Designing a nanobody against the ribosomal silencing factor RsfS

The target, RsfS from a Bacillota bacterium: MENSAQRGAKVAARAADWRKAEDVLILKMPEIMADTEYFVICSAPTDVQVRAIVNSITGAMADEGFEILRHEGRGTTNWVLLDYGNVVVHVFLEEDRRYYDLERLWADAERIAWA

The starting nanobody: QVQLVESGGGLVQAGDSLRLSCAASGLTSLKYIMGWFRQAPGREREFVASINLESGSTYGTDSVKGRFAISRDNAKNTMYLQMNSLKPEDTAVYYCAAMNTGNVSLLFDYWGQGTQVTVSS

Backbone model:
């Protein structure tokens, strides 16, 4: 049985995918990230799409009872962080995703299927 | 405000050891993960190893497993990378980076200038 954090990560990933987010990825974070169990990472080529994806994720997570703790990047679309505690969602403008390169930083982290 | 300065790079022979240091200033707490990255000419930047300053937990890539060890000295705000059994393939610019784990970004936002490591056969 998946735990609540993994369920939340999948809710976020599916909501992002429903709004056509690119390269949607769930990473199981290693112990070095003590308070965070999952990153959900995705991107979009435009600021309008980033906003649509963020709105889809926040709506779906709220409907499933997950409380948002922090929502950063509201006035910008380069990078948006949605912090649900043990799940953190990153929505990037496509260009910025390559700059931060989270996939390569955490290349050895387990990737969780979400479809 | 966080500033990172690498040192300890140089030219060494294959099989040698080298210790890199990263001196950090401006840290407001121990709620940081510090890490080492490297970039060889014509290659993408590659993660090497990281350490949580507060817990001492480490995370490292398989390519250097058993040869490189990351450590820290919190009294000196310094992170180290001990590199043993060096190979020509380890030749790269090595960068120190830091992530504030209590920070909104949860990204490596702070980067040093880099230190060159060259391993000749």
């Amino acid at each position: 049985m998946e735990n609540s954090a993994q369920r939340g990560a999948k809710v976020a990933a599916r909501a992002a995918d429903w709004r056509k987010a690119e390269d949607v990825l769930i990473l199981k974070m290693p112990e070095i990230m003590a308070d965070t169990e999952y990153f959900v990472i995705c991107s979009a080529p435009t600021d309008v799409q980033v906003r649509a994806i963020v709105n889809s994720i926040t709506g779906a997570m709220a409907d499933e009872g997950f409380e948002i703790l922090r929502h950063e990047g509201r006035g910008t679309t380069n990078w948006v962080l949605l912090d649900y505690g043990n799940v953190v969602v990153h929505v990037f403008l496509e260009e910025d995703r390559r700059y931060y390169d989270l996939e390569r930083l955490w290349a050895d982290a387990e990737r969780i299927a979400w479809a | 405000q966080v500033q990172l300065v690498e040192s300890g790079g140089g030219l060494v022979q294959a099989g040698d050891s080298l210790r890199l240091s990263c001196a950090a200033s401006g840290l407001t707490s121990l709620k940081y993960i510090m890490g080492w990255f490297r970039q060889a000419p014509g290659r993408e930047r590659e993660f090497v190893a990281s350490i949580n300053l507060e817990s001492g937990s480490t995370y490292g890539t398989d390519s250097v497993k058993g040869r490189f060890a990351i450590s820290r000295d919190n009294a000196k705000n310094t992170m180290y990378l001990q590199m043993n059994s060096l190979k020509p393939e380890d030749t790269a610019v090595y960068y120190c980076a830091a992530m504030n784990t209590g920070n909104v970004s949860l990204l490596f936002d702070y980067w040093g200038q880099g230190t060159q490591v060259t391993v000749s056969s």

The site on RsfS included a stretch from P30 to T36, a strand surface bearing F39, R70, W79, L81, D83, V88 and H90, and a helix and loop running from Y100 to A109. Both chains are numbered sequentially, so nanobody positions do not follow an antibody numbering scheme. Every structure and outcome here was computed, and none was tested in the lab.

All mutations were in the nanobody, and each mutant was compared with the baseline, the best design up to that point. The first baseline was the starting nanobody, which the calculation could not place on RsfS with confidence.

1. F108Y, in CDR3, ranked worse than the starting design. The mutation added a hydroxyl to an aromatic ring, but neither version had a reliable placement, so there were no contacts to explain the difference. F108 stayed.

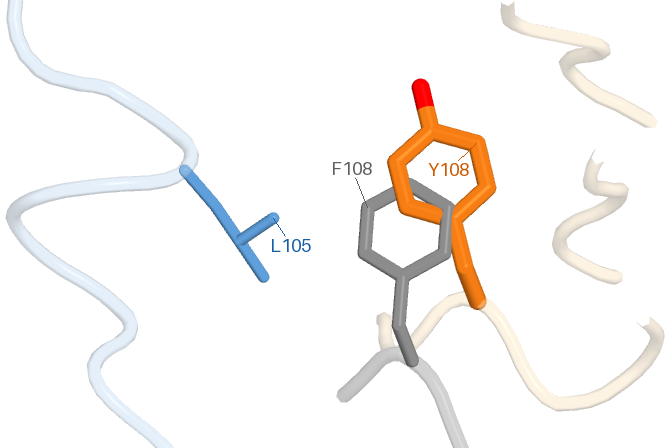
F108Y near target L105, with the old side chain in gray, the new one in orange and the target's residues in blue. Dashes in these pictures mark polar contacts in a single prediction; the text counts only contacts that most of the models share.

2. V104S, L106Y and L107N, all in CDR3, were together favored by the calculation. A defined complex now appeared. The binder's Y106 lay against target M33, F39, L81, V88 and H90, a mostly nonpolar patch suited to an aromatic ring. Its S104 made a backbone hydrogen bond with target R70, and its N107 rested on target W79. No single mutation could be credited, and all three entered the baseline.

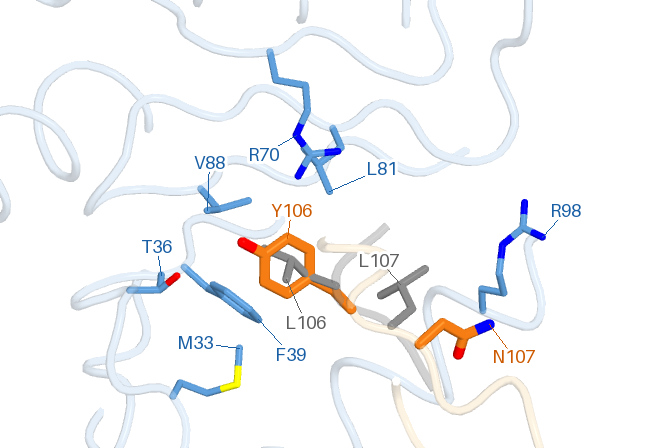
L106Y and L107N, shown with target M33, F39, R70, L81 and V88.

3. S50N and I51V in CDR2, combined with Y106R in CDR3, scored below the baseline. The binder's S50 and I51 had only grazed target I32, whereas Y106 had covered the nonpolar patch, and the mutant had no dependable placement. Putting a charge on that patch was a plausible cause, though the CDR2 mutations may have contributed.

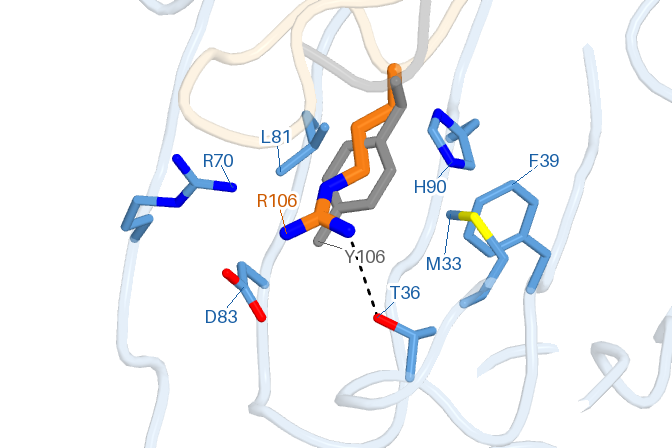
Y106R, shown with target M33, F39, R70, L81 and D83.

4. S104L, Y106L and N107R were computed to be unfavorable. They replaced the CDR3 residues that had touched target R70, the nonpolar patch and W79, respectively, and the complex became uncertain. With all three altered at once, the loss could not be traced to any one.

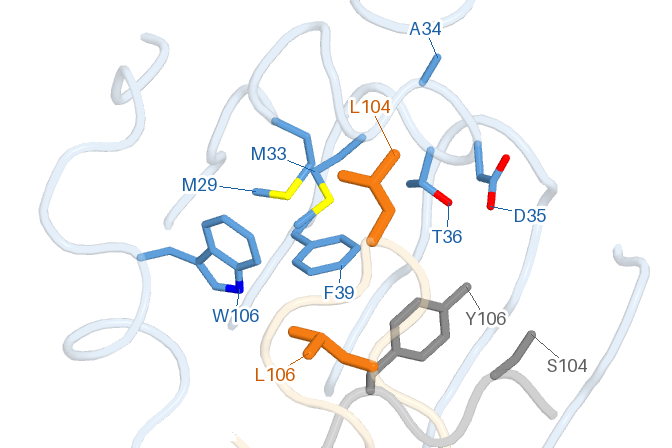
Y106L and S104L, shown with target M33, A34, T36, F39 and W106.

5. S104L alone also ranked worse, and was enough to leave the nanobody without a convincing position. The serine's hydrogen bond with target R70 had involved backbone, which leucine also has, so the larger side chain may have crowded the loop out of place. The baseline kept S104.

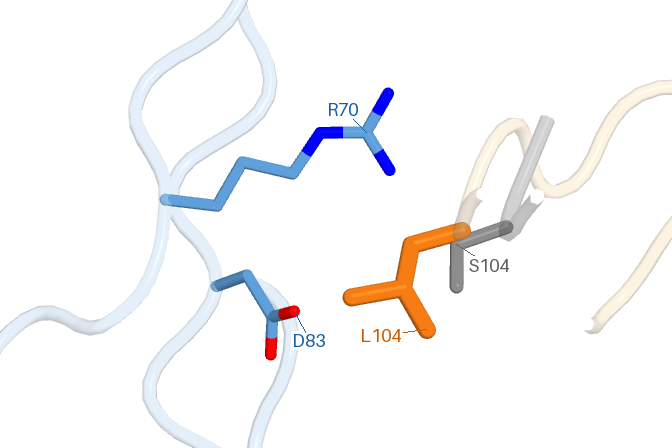
S104L beside target R70 and D83.

6. I33L, in CDR1, was predicted to be damaging. The binder's I33 had nestled against target I32 and M33, and with leucine no reliable complex emerged. The two side chains are equal in size and similarly greasy, which suggested that shape mattered: isoleucine branches at the carbon next to the backbone, and leucine one carbon farther out.

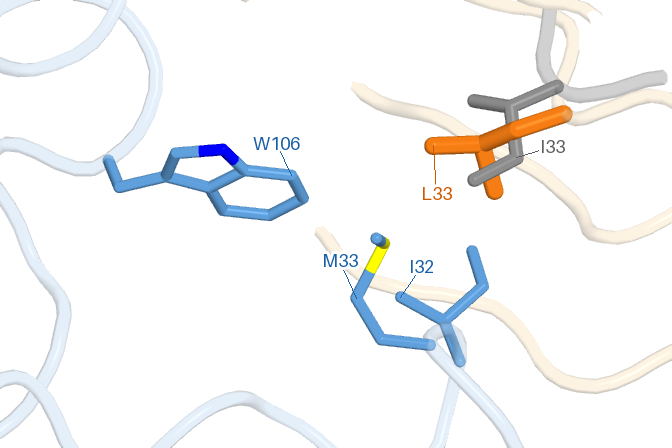
I33L, shown with target I32, M33 and W106.

7. I33V with Y106R was disfavored by the calculation. The binder's contacts with target I32 and M33 and with the nonpolar patch gave way to an uncertain placement. Arginine at 106 had also been part of mutant 3, making it the likelier culprit, although it was not tested alone. Neither mutation was kept.

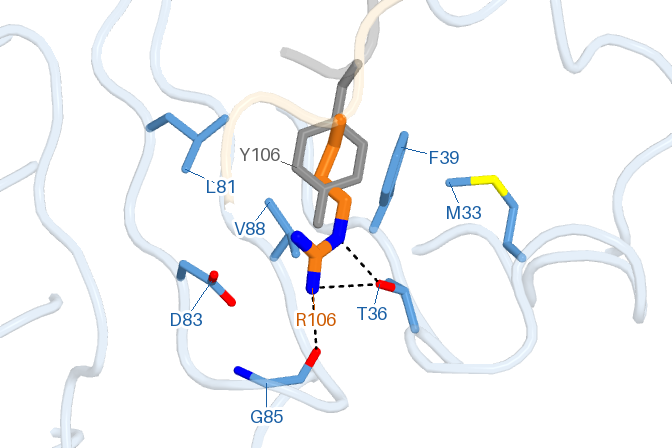
Y106R, shown with target M33, F39, L81, D83 and V88.

8. N107L, which restored the starting residue in CDR3, scored above the baseline and was carried forward. Asparagine had touched only target W79, while leucine reached W79, R98 and L102, probably because a nonpolar side chain better suited the tryptophan ring and neighboring leucine. Elsewhere, the binder's S105 met target W79 and its R45 formed a salt bridge with target D101, while its Y59 lost a hydrogen bond to the backbone of target D108. The gain in mutant 2 thus seemed to have come from position 104, 106 or both.

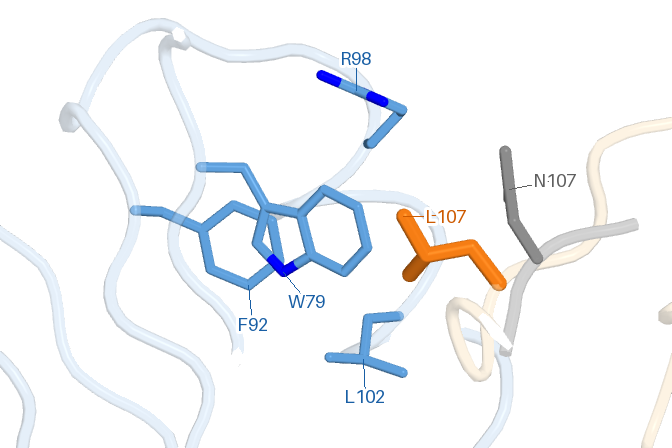
N107L, shown with target W79, F92, R98 and L102.

9. Y106S ranked worse, so the tyrosine stayed. It had been touching target M33, F39, L81 and V88, of which serine retained only F39. The binder's F37 picked up target L105, but its L107 lost target R98. Serine apparently gave up nonpolar contact without supplying enough in exchange.

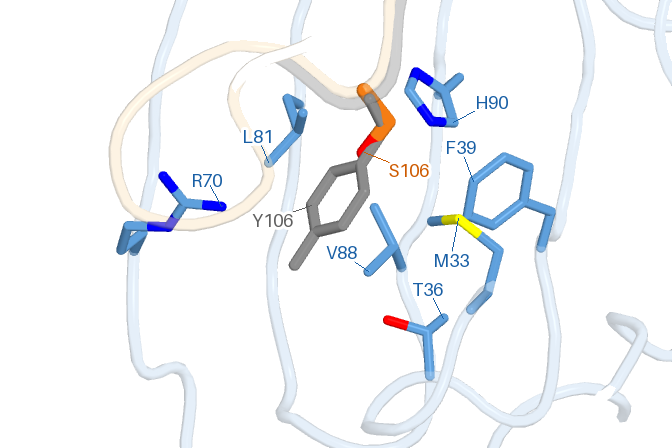
Y106S, shown with target M33, F39, L81, V88 and H90.

10. I33V with Y106G was predicted to be advantageous, and both joined the baseline. The binder's V33 kept the contact with target I32 and shared isoleucine's early branching. Glycine gave up the tyrosine's contacts but made a backbone hydrogen bond with target W106.

The surrounding interface shifted too. The binder's N52 met target I32, its M99 met target M33, and its N103 took over from S104 in a backbone hydrogen bond with target R70, while the salt bridge from binder R45 disappeared. Glycine may have allowed a loop shape that serine could not adopt, though its effect was not separated from the valine's.

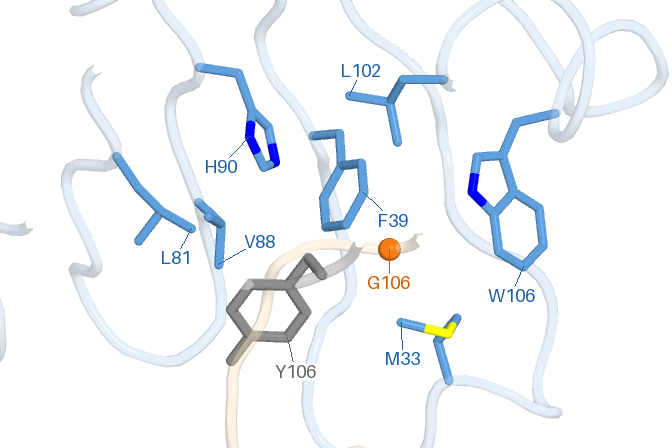
Y106G, shown with target M33, F39, L81, V88 and W106.

11. Y59L, in CDR2, was computed to be favorable and was adopted. Tyrosine had touched target P30, I32 and W106, whereas leucine touched only I32, and the binder's F47 lost its contact with target L105. The contacts did not explain this improvement.

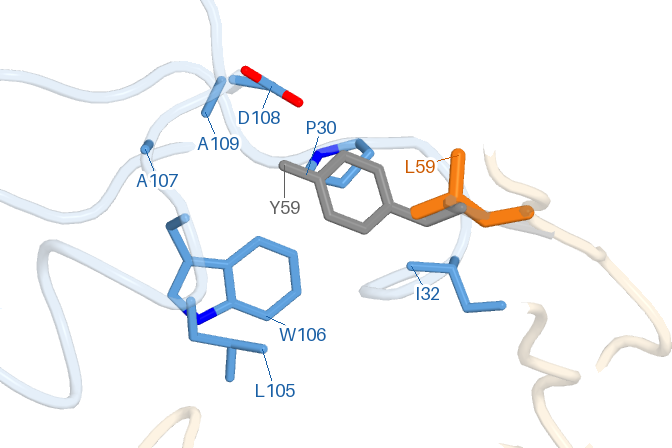
Y59L, shown with target P30, I32, W106 and D108.

12. G102R, in CDR3, scored far below the baseline. The glycine had only brushed target R70, yet the mutant could not be placed with any certainty. Arginine may have been too bulky, been repelled by R70, or cost the loop a backbone conformation that needed glycine. G102 stayed.

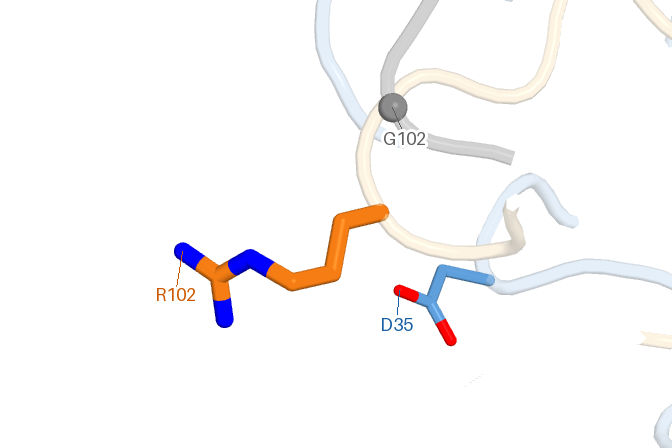
G102R near target D35.

13. S57W in CDR2, with S104Y and L107R in CDR3, was strongly disfavored, and no trustworthy complex remained. In the baseline, the binder's S57 had lightly touched target E31 and I32. Its S104 by then hydrogen bonded with target R70 and D83 and sat against L81 and V88, while its L107 contacted target W79, R98, D101 and L102. Bulk at 104 had already hurt in mutant 5, and a charge at 107 may have suited W79 and L102 poorly, but the effects could not be separated.

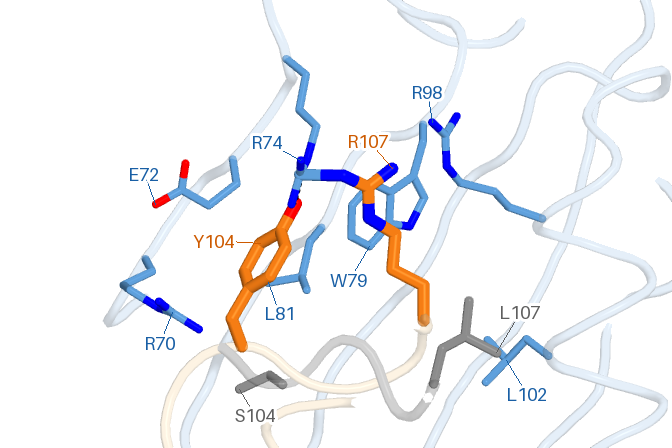
S104Y and L107R, shown with target R70, W79, L81, R98 and L102.

14. L59Y in CDR2, with N100P and S104P in CDR3, ranked better and became the baseline. The binder's restored Y59 touched target P30, I32, W106 and D108 and hydrogen bonded to the D108 backbone. Its P104 gave up serine's hydrogen bonds with target R70 and D83, kept L81 and V88, and made a backbone hydrogen bond with target H90. Binder position 100 had no consistent contact before or after.

The binder's G102 also gained a backbone hydrogen bond with target T36, and its F47 regained target L105. Against that, its L107 lost target R98 and D101, and its D62 came near the like charge of target D108. The prolines may have stiffened CDR3 in a useful shape, but no mutation was isolated, and tyrosine had earlier lost to leucine at 59.

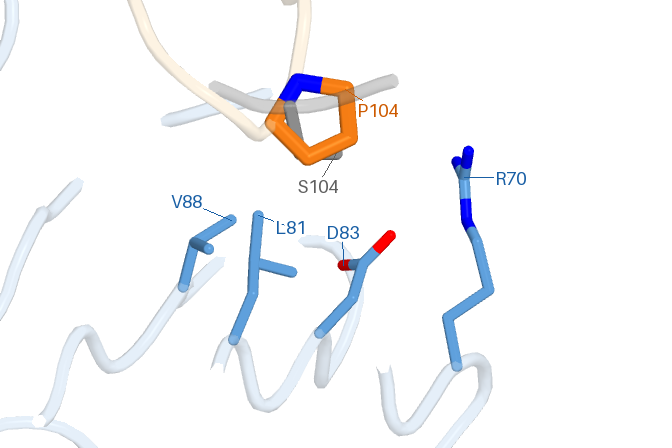
S104P, shown with target R70, L81, D83 and V88.

15. S50T and S57Q in CDR2, with P104I in CDR3, were predicted to be highly damaging. Contacts were nonetheless plentiful. The binder's T50 sat more firmly on target I32 than serine had, its Q57 hydrogen bonded with target E31 but lost I32, and its I104 touched target R70, L81, D83 and V88. The binder's Y59 and D62 gained hydrogen bonds involving backbone with target A109 and D108, respectively.

However, the backbone hydrogen bonds from CDR3 to target H90 and T36 both vanished. Those may have mattered more than the added contacts, although the cause remained uncertain. The baseline was unchanged.

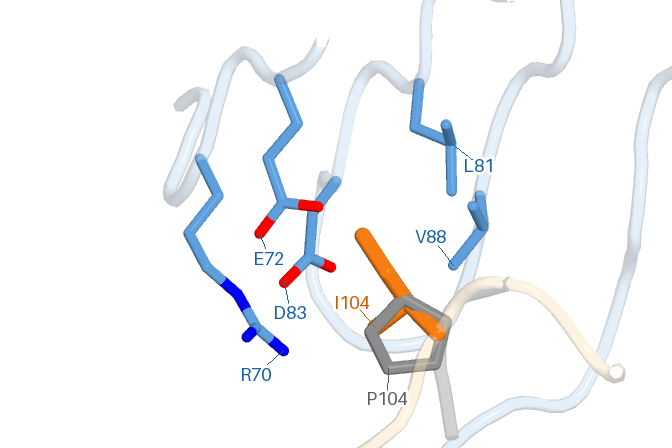
P104I, shown with target R70, L81, D83 and V88.

16. S50D and N52L in CDR2, with T101I in CDR3, ranked far worse, leaving no credible placement. The binder's N52 had rested on target I32 and hydrogen bonded to its backbone, which a leucine side chain cannot do. Its S50 had only skimmed target I32, and its T101 target I32, M33 and A34. Losing the hydrogen bond or putting a charge beside I32 could each have been costly, and added bulk at 101 could not be ruled out.

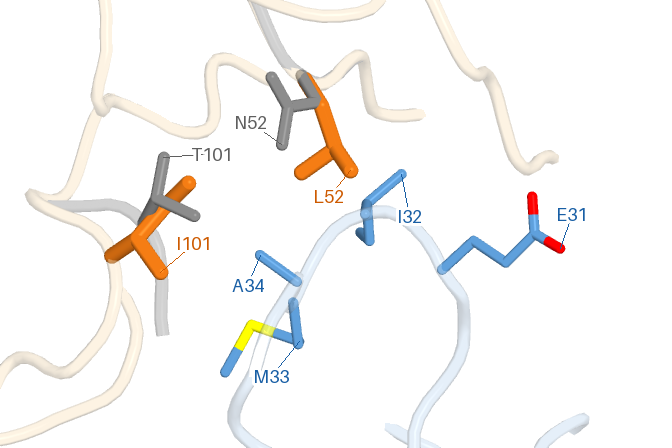
N52L and T101I, laid onto the earlier design's pose, with target E31, I32, M33 and A34.

The best design overall was mutant 14, which ranked far better than the start and had a confidently predicted interface. Its net mutations were I33V, N100P, V104P and L106G.

Its sequence: QVQLVESGGGLVQAGDSLRLSCAASGLTSLKYVMGWFRQAPGREREFVASINLESGSTYGTDSVKGRFAISRDNAKNTMYLQMNSLKPEDTAVYYCAAMPTGNPSGLFDYWGQGTQVTVSS

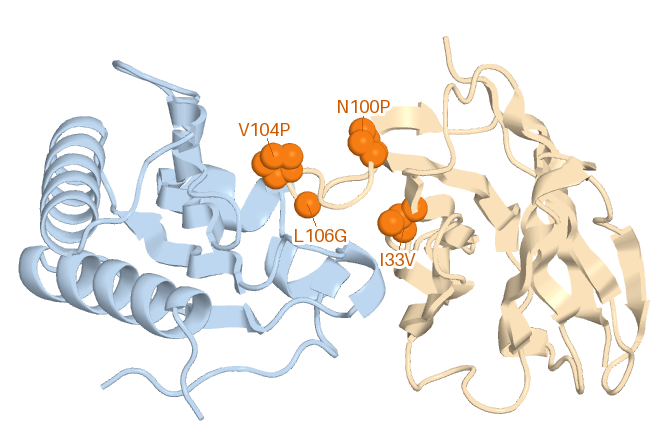
The final complex, with RsfS in pale blue, the nanobody in pale orange and side chains that differ from the start as orange spheres.

The predictions favored a binder that surrounded target I32 with an early-branching V33, a hydrogen-bonding N52, a small S57 and Y59, where leucine also served. Binder M99 covered target M33 and W106. The framework contributed as well, with F37 and F47 joining CDR3's F108 on target L105 and E44 forming a salt bridge with target R104, though the framework residues were never varied.

In CDR3, the predictions favored compact residues and backbone hydrogen bonds: G102 with target T36, P104 with target H90, and G106 with target W106. Binder position 104, over target L81 and V88, did best with proline or serine. Target W79, touched by binder S105, was better served by leucine than asparagine at binder position 107.

The clearest mutations to avoid, each disfavored alone, were F108Y, I33L, G102R, S104L and Y106S. Arginine at binder position 106 or 107, other large residues at 104, and replacements at 50 or 52 appeared only in combinations that ranked worse, so they were suspect on weaker evidence. Overall, the calculation seemed to reward a well-fitting CDR3 backbone and well-placed nonpolar side chains more than sheer extent of contact.